Designing a minibinder against an OHCU decarboxylase

This site asks a binder to cover greasy side chains while accommodating the charges beside them. The target, 2-oxo-4-hydroxy-4-carboxy-5-ureidoimidazoline (OHCU) decarboxylase from Actinomycetes, presents helices and loops in which leucines, isoleucines and alanines lie among glutamates and exposed backbone. All structures and changes in binding described here were computed by a model that assesses predicted interfaces, and none was measured.

Target sequence: MNSAAGVTDSGLAIVNSMPREEFVQKLFDSCHLPVLTWAENVEAARPYDTVESLLGRATSAVDGLSPEEVVAAHTGLTRIGAPIAGTDAEARWSRSESAGVGTETELLARLAAANEAYEERFGHVFLISATGLTGWDIVEAIRARLGNDEAAETEQIKSELKKLMAIRLPKLLHELAEPGTSY

Starting binder: SEEGKLKAIQLVKDYVDELKEALENGIEMSYQEAKDEFFEQFGEKIKKEKIDYKEARSLLNILLFILFN

The two are predicted to dock like this:
Amino acid sequence: MNSAAGVTDSGLAIVNSMPREEFVQKLFDSCHLPVLTWAENVEAARPYDTVESLLGRATSAVDGLSPEEVVAAHTGLTRIGAPIAGTDAEARWSRSESAGVGTETELLARLAAANEAYEERFGHVFLISATGLTGWDIVEAIRARLGNDEAAETEQIKSELKKLMAIRLPKLLHELAEPGTSY
Amino acid sequence: SEEGKLKAIQLVKDYVDELKEALENGIEMSYQEAKDEFFEQFGEKIKKEKIDYKEARSLLNILLFILFN
Repeated sequence: MNSAAGVTDSGLAIVNSMPREEFVQKLFDSCHLPVLTWAENVEAARPYDTVESLLGRATSAVDGLSPEEVVAAHTGLTRIGAPIAGTDAEARWSRSESAGVGTETELLARLAAANEAYEERFGHVFLISATGLTGWDIVEAIRARLGNDEAAETEQIKSELKKLMAIRLPKLLHELAEPGTSY
Repeated sequence: SEEGKLKAIQLVKDYVDELKEALENGIEMSYQEAKDEFFEQFGEKIKKEKIDYKEARSLLNILLFILFN
């Protein structure tokens, strides 16, 4: 056990010690990258000494993904080996108020049109790290990426996945280290 | 049509807003499950009311991606 006062990443100790299946599921949930080969690559390199080494391995493992695996990143998987929680509470859909100003409708129309063009060209959903971007930034990003060939777009998607990991993995470690988290 | 596209925008926006609330209230659902649920609930309405299917699918895809990432 490392008792040094400067060690602030108790989340690392937790991810290093959890069962393999749980570790894989935490990666899927936090990074939204349900690609088993990627998760196994990251798991196989445990234990990690630093947040940076975990992030470094997770992002470098993206480079080894085939184009097909990259596209599969957002095909949505249920948690491996875990039941989907149901509740007796009625989770009723309620109508949201339309926040409609013509500007919002115009933005959504432009976003849909740009995304439709992207999907027609590349055959899969558009992938971007949306943190810090406005809707108009996303429309412009789609338009710019429509100029990529397939190889360039695959590399761009890998870059976006790495950005998502850089945001999500520190959050995962922080949440695991919070009081009341048990492992 | 333009009317069909506007209907698609409103339908998808309303669905995603409701989904956000459901997720905040503890409903567990993946990106793909949310996408499948939309068409299960609204597929017949889209056909009956001449809602633009391509507009709905495209907007749903990108808005759900943003929501889950």

The 69-residue binder met the target mainly through its third helix, helped by its first. Each mutant was made from, and compared with, the best design so far, called the baseline. Substitutions always refer to the binder.

(1) D14->T with D17->E gave a poorer predicted binder. Neither first-helix aspartate had touched the target consistently, and the mutant could not be placed with confidence. The contacts explained nothing here, and the two effects could not be separated.

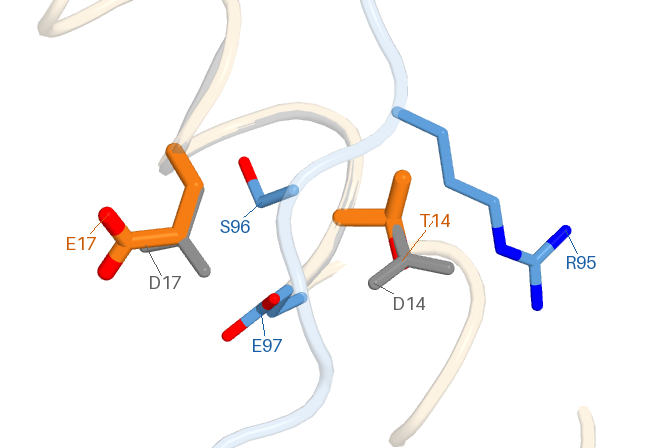
D14->T and D17->E overlaid on the baseline pose with target R95, S96 and E97; old side chains are gray, new ones orange and target residues blue. The close-ups each come from a single predicted structure, whose polar contacts are dashed; only those that persist from model to model count as bonds in the text.

(2) I62->L also made a poorer predicted binder. In the third helix, I62 had rested against target N115 and F126, whereas the mutant had no reliable pose. Leucine has the same volume but branches farther from the backbone, so shape may have mattered.

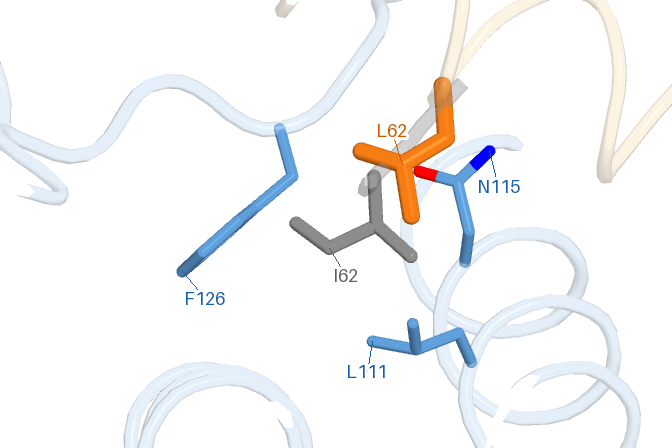
I62->L with target L111, N115 and F126.

(3) With N61->M, the design was a poorer predicted binder. The third-helix asparagine had lain against target E119 and hydrogen-bonded to it. The mutant's placement was uncertain, but methionine has no side-chain donor to offer a carboxylate.

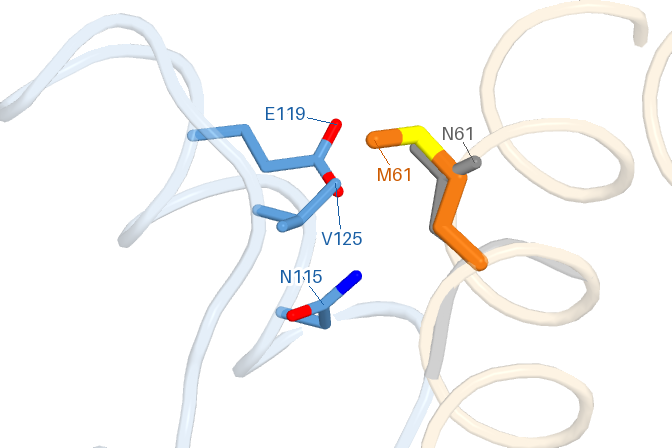
N61->M overlaid on the baseline pose with target N115, E119 and V125.

(4) E28->A yielded a poorer predicted binder. This loop glutamate had only grazed target I84 and A85, and the mutant's pose was unresolved. Such slight contact offered no clear explanation.

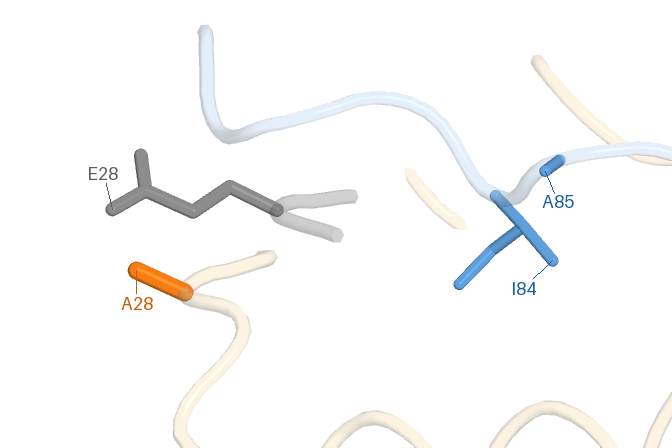
E28->A with target I84 and A85.

(5) The L19->I mutant was a poorer predicted binder. L19, in the first helix, had no persistent target partner, and the mutant was not reliably docked. The branching of isoleucine may have disturbed the binder's own packing.

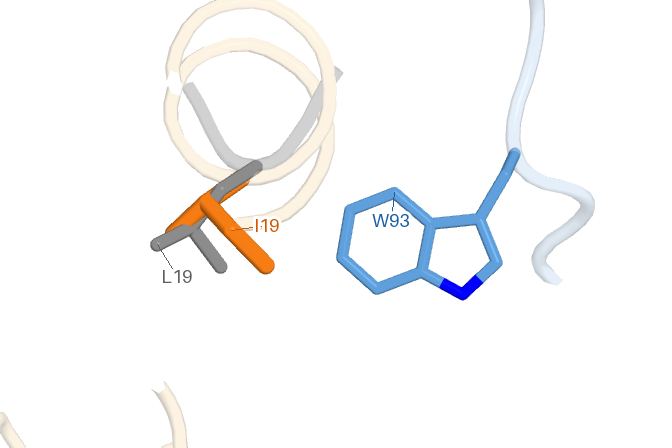
L19->I overlaid on the baseline pose with target W93.

(6) I66->M produced a poorer predicted binder. Late in the third helix, I66 had brushed target A130 and I138. No dependable pose emerged with methionine, whose longer, more flexible chain perhaps suited the space less well.

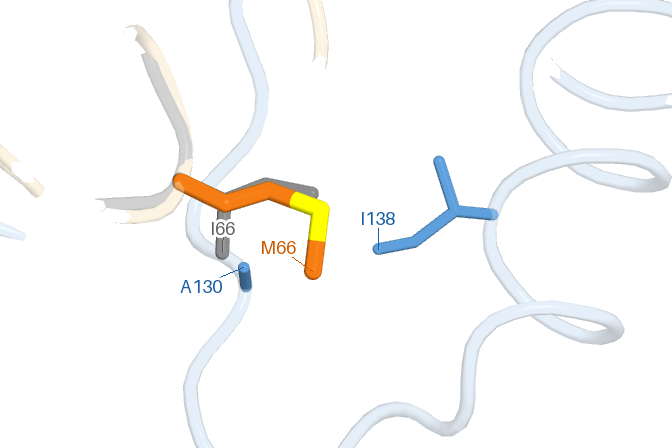
I66->M overlaid on the baseline pose with target A130 and I138.

(7) N61->K resulted in a poorer predicted binder. Lysine could in principle have replaced asparagine's hydrogen bond to target E119 with a salt bridge, yet the complex was uncertain. Together with the methionine result, this suggested that the position preferred a short polar side chain to a long one, even of complementary charge.

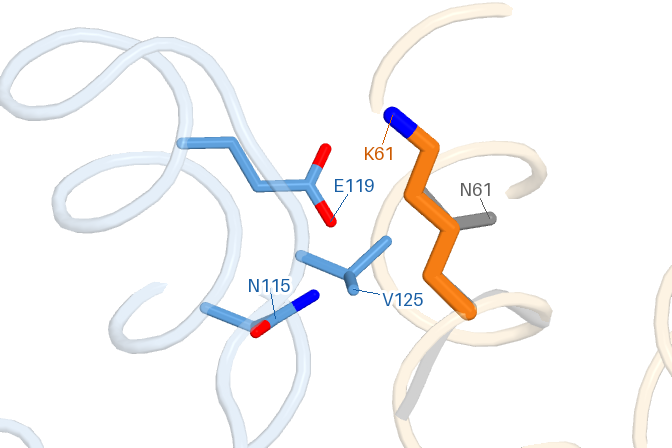
N61->K overlaid on the baseline pose with target N115, E119 and V125.

(8) Combining D17->L and S58->W gave a poorer predicted binder. D17 had no regular target contact, but third-helix S58 had nestled against target A112 and E116, hydrogen-bonding to their backbone, while its own backbone bonded to target N115. The mutant lacked a trustworthy pose. Tryptophan was plausibly too large for so close an approach, although neither substitution was tested alone.

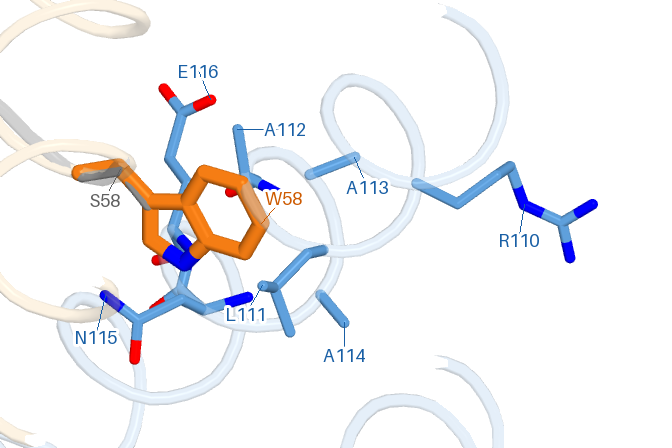
S58->W overlaid on the baseline pose with target R110 through E116.

(9) After K54->G, the design was a poorer predicted binder. The third-helix lysine had leaned on target E116, and the mutant's position was unclear. Glycine removes a positive side chain beside an acidic surface and also tends to loosen helices; either could have contributed.

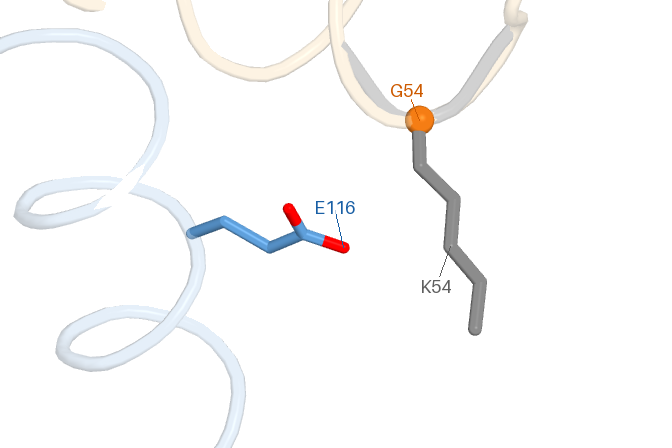
K54->G overlaid on the baseline pose with target E116.

(10) I62->W made a poorer predicted binder. No convincing arrangement replaced the packing of I62 against target N115 and F126. Since both an isomer and a much larger residue had fared worse, this spot appeared to need a particular shape as well as hydrophobicity.

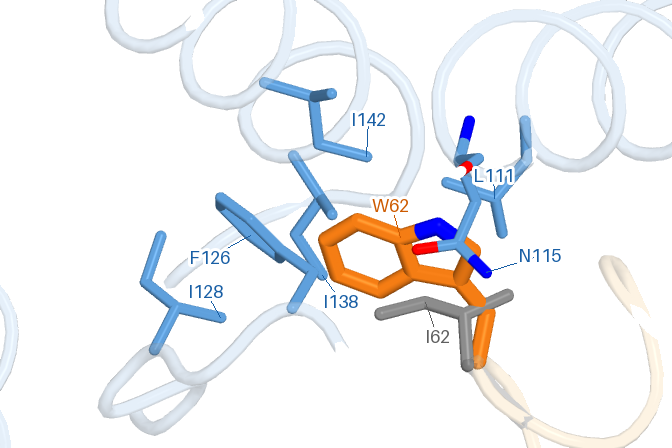
I62->W overlaid on the baseline pose with target L111, N115, F126, I128, I138 and I142.

(11) Y15->P led to a poorer predicted binder. Y15 had made no lasting target contact, and the mutant could not be confidently positioned. Proline lacks the backbone NH that a helix needs, so it may have distorted the first helix.

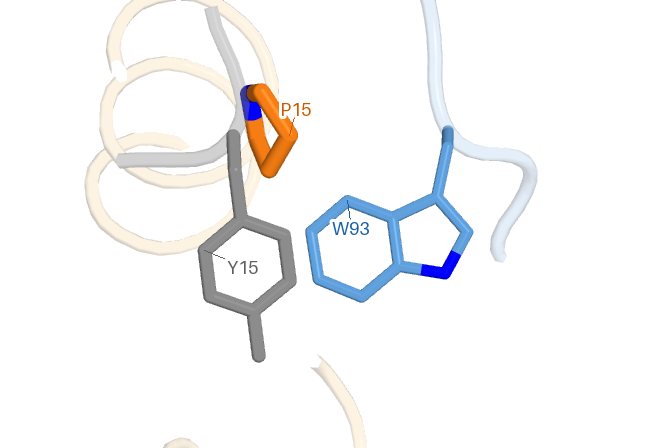
Y15->P overlaid on the baseline pose with target W93.

(12) E18->W was about as good a predicted binder as the baseline and was not kept. Neither side chain at this first-helix position engaged the target steadily. The pose shifted, and binder N61 and F65 stopped packing against target E119 and H74, respectively, at no evident net cost.

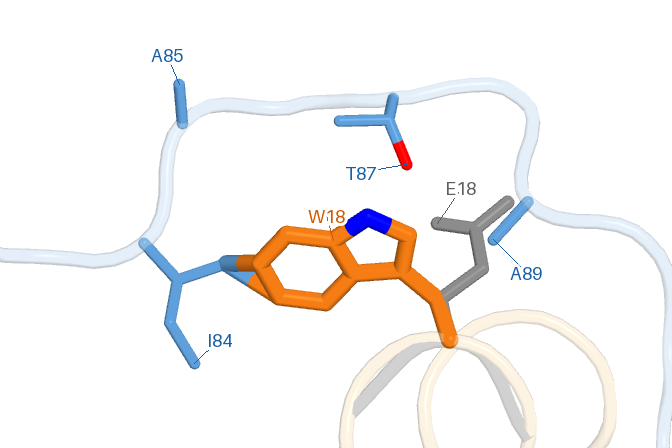
E18->W with target I84, A85, T87 and A89, the old binder overlaid on the new pose.

(13) F65->L gave a far better predicted binder and became the baseline. In the third helix, phenylalanine had contacted target H74 and L127; leucine lay against target F126 and L127. As the pose shifted, binder I62 reached target I138, the backbone of binder F68 hydrogen-bonded to target R168, and binder N69 bonded to the backbone of target A130. Packing of binder N61 on target E119 and binder N69 on target H32 was lost. The smaller side chain probably let the helix settle more snugly against the target's hydrophobic loop.

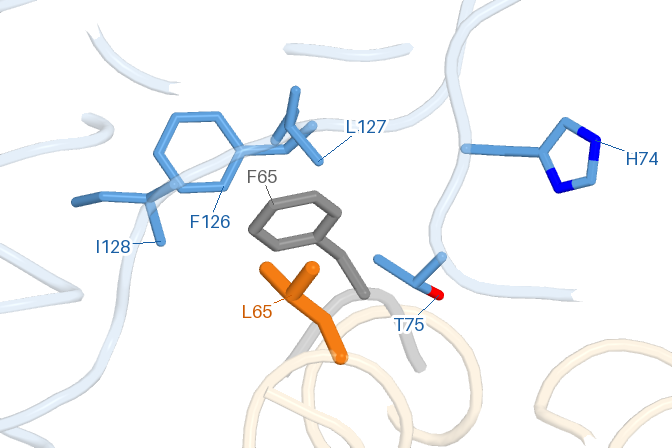
F65->L with target H74, T75, F126, L127 and I128.

(14) Y31->F made a far poorer predicted binder. This second-helix tyrosine had only skimmed target H74 and V125, yet the mutant had no credible pose. The substitution removed just a hydroxyl, implying a role for that group which the target contacts did not reveal.

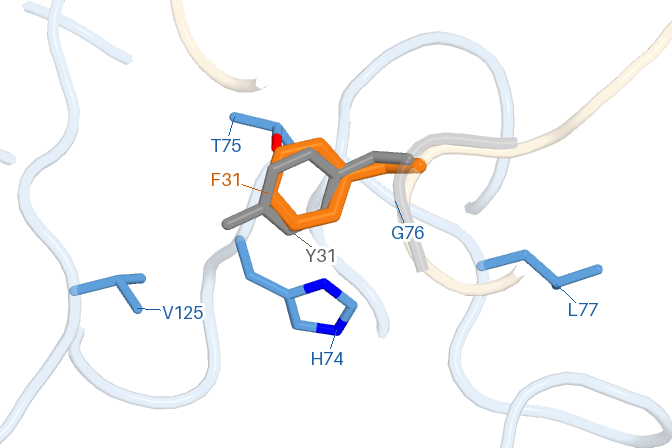
Y31->F overlaid on the baseline pose with target H74, T75, G76, L77 and V125.

(15) E28->L with E55->L produced a better predicted binder, and both were carried forward. Loop position 28 had no consistent target contact before or after. Third-helix E55 had touched target A112 while sitting near the like charge of target E116; leucine kept the contact without the charge. The pose shifted, and binder N69 lost a hydrogen bond to target T131. Relief of repulsion was a plausible cause of the gain, but the pairing prevented crediting either substitution.

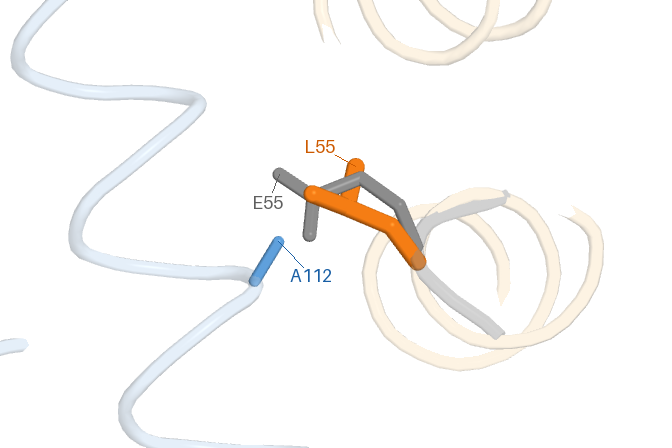
E55->L with target A112, the old binder overlaid on the new pose.

(16) S30->T with Y31->F was a far poorer predicted binder. Loop residue S30 had lightly touched target T78, and Y31 had grazed target L77 and V125. The mutant adopted a different pose, with T30 against target D29 and F31 against target H32. Because Y31->F alone had been very costly on an earlier baseline, it was the likelier cause; the effect of S30->T remained unknown.

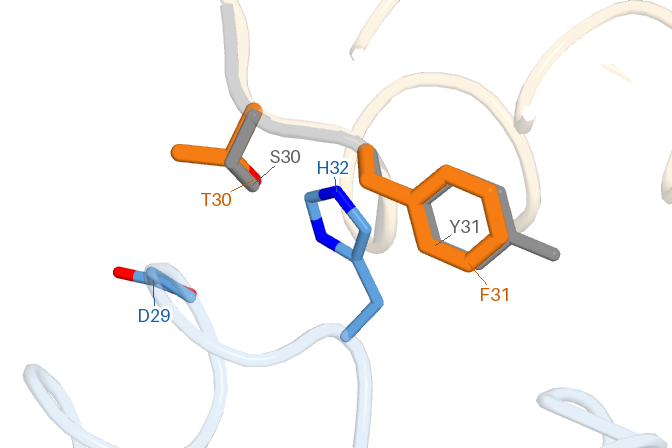
S30->T and Y31->F with target D29 and H32, the old binder overlaid on the new pose.

(17) L55->F yielded a better predicted binder, which became the baseline. Leucine had contacted target A112, while phenylalanine spread over target A109, A112 and A113. Alanines leave a shallow nonpolar surface that a flat ring can cover. That coverage apparently outweighed the loss of binder K54's packing and salt bridge with target E116, and of binder I66's contact with target W93.

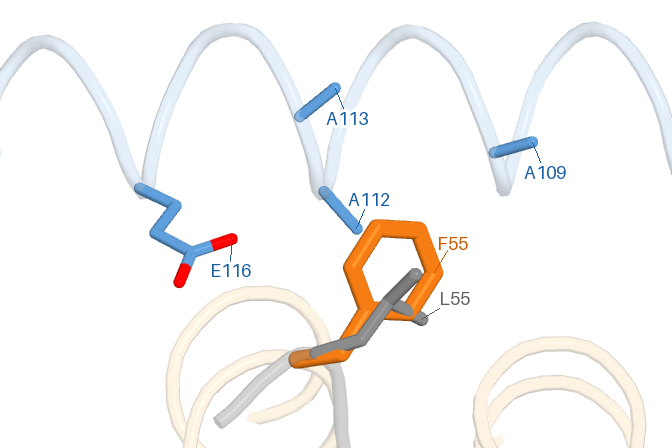
L55->F with target A109, A112, A113 and E116.

(18) N69->Q left an essentially equivalent predicted binder, so the baseline stood. Both terminal residues hydrogen-bonded to the backbone of target I128 and A130, lay against target S129 and A130, and bonded through their own backbone to target R168. Glutamine also reached target L164, and binder I66 regained target W93. Binder S58 traded its hydrogen bonds to the backbone of target A112 and E116 for one to target E119, and packed against target N115. These changes seemed to balance out.

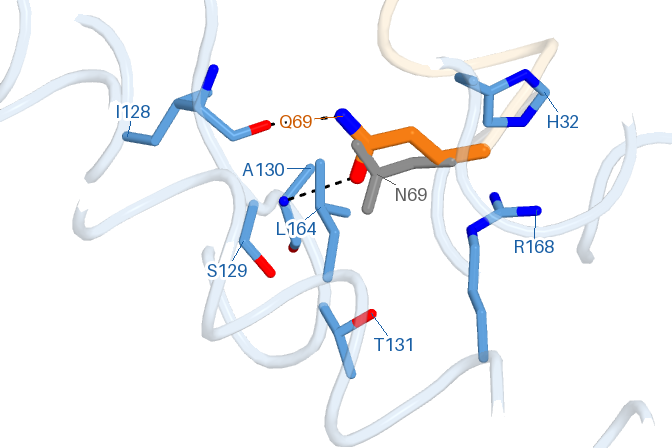
N69->Q with target H32, I128, S129, A130, T131, L164 and R168.

The best design was mutant 17, carrying E28->L, E55->F and F65->L relative to the start. It was a far better predicted binder than the starting design, with a confidently modelled interface.

Final binder: SEEGKLKAIQLVKDYVDELKEALENGILMSYQEAKDEFFEQFGEKIKKEKIDYKFARSLLNILLLILFN

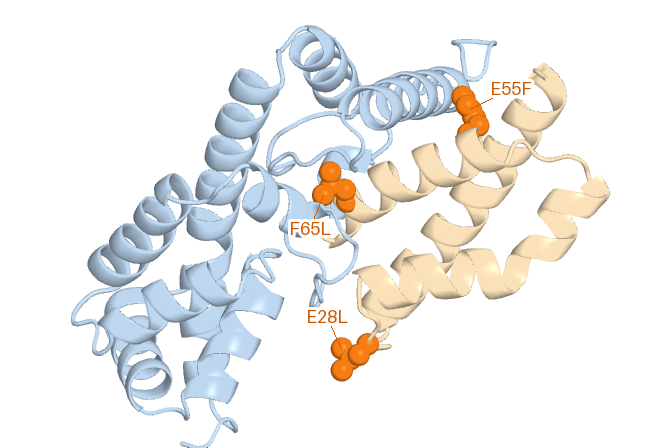
The final complex, with the target pale blue, the binder pale orange and side chains that differ from the start as orange spheres.

The predictions favored a third helix with closely fitted hydrophobic side chains: an aromatic ring at 55 over the target's alanines, isoleucine at 62 among target L111, F126, I138 and I142, leucine at 65 against target F126 and L127, and isoleucine at 66 by target A89 and I138. Binder I9, L59 and L63 covered target L108, and binder F68 met target I80, though these positions were never varied.

Around that core, the modelled interface used small polar residues at binder 58 and 61, and an amide at 69 to meet target backbone. Binder K13, K20, K54 and R57 paired with target E104, E90, E120 and E119, respectively. The predictions argued against long side chains at 61, leucine or tryptophan at 62, phenylalanine at 65, glycine at 54, proline at 15 and, especially, removing the hydroxyl of binder Y31. More tentatively, they disfavored bulk at 58 and negative charge at 55.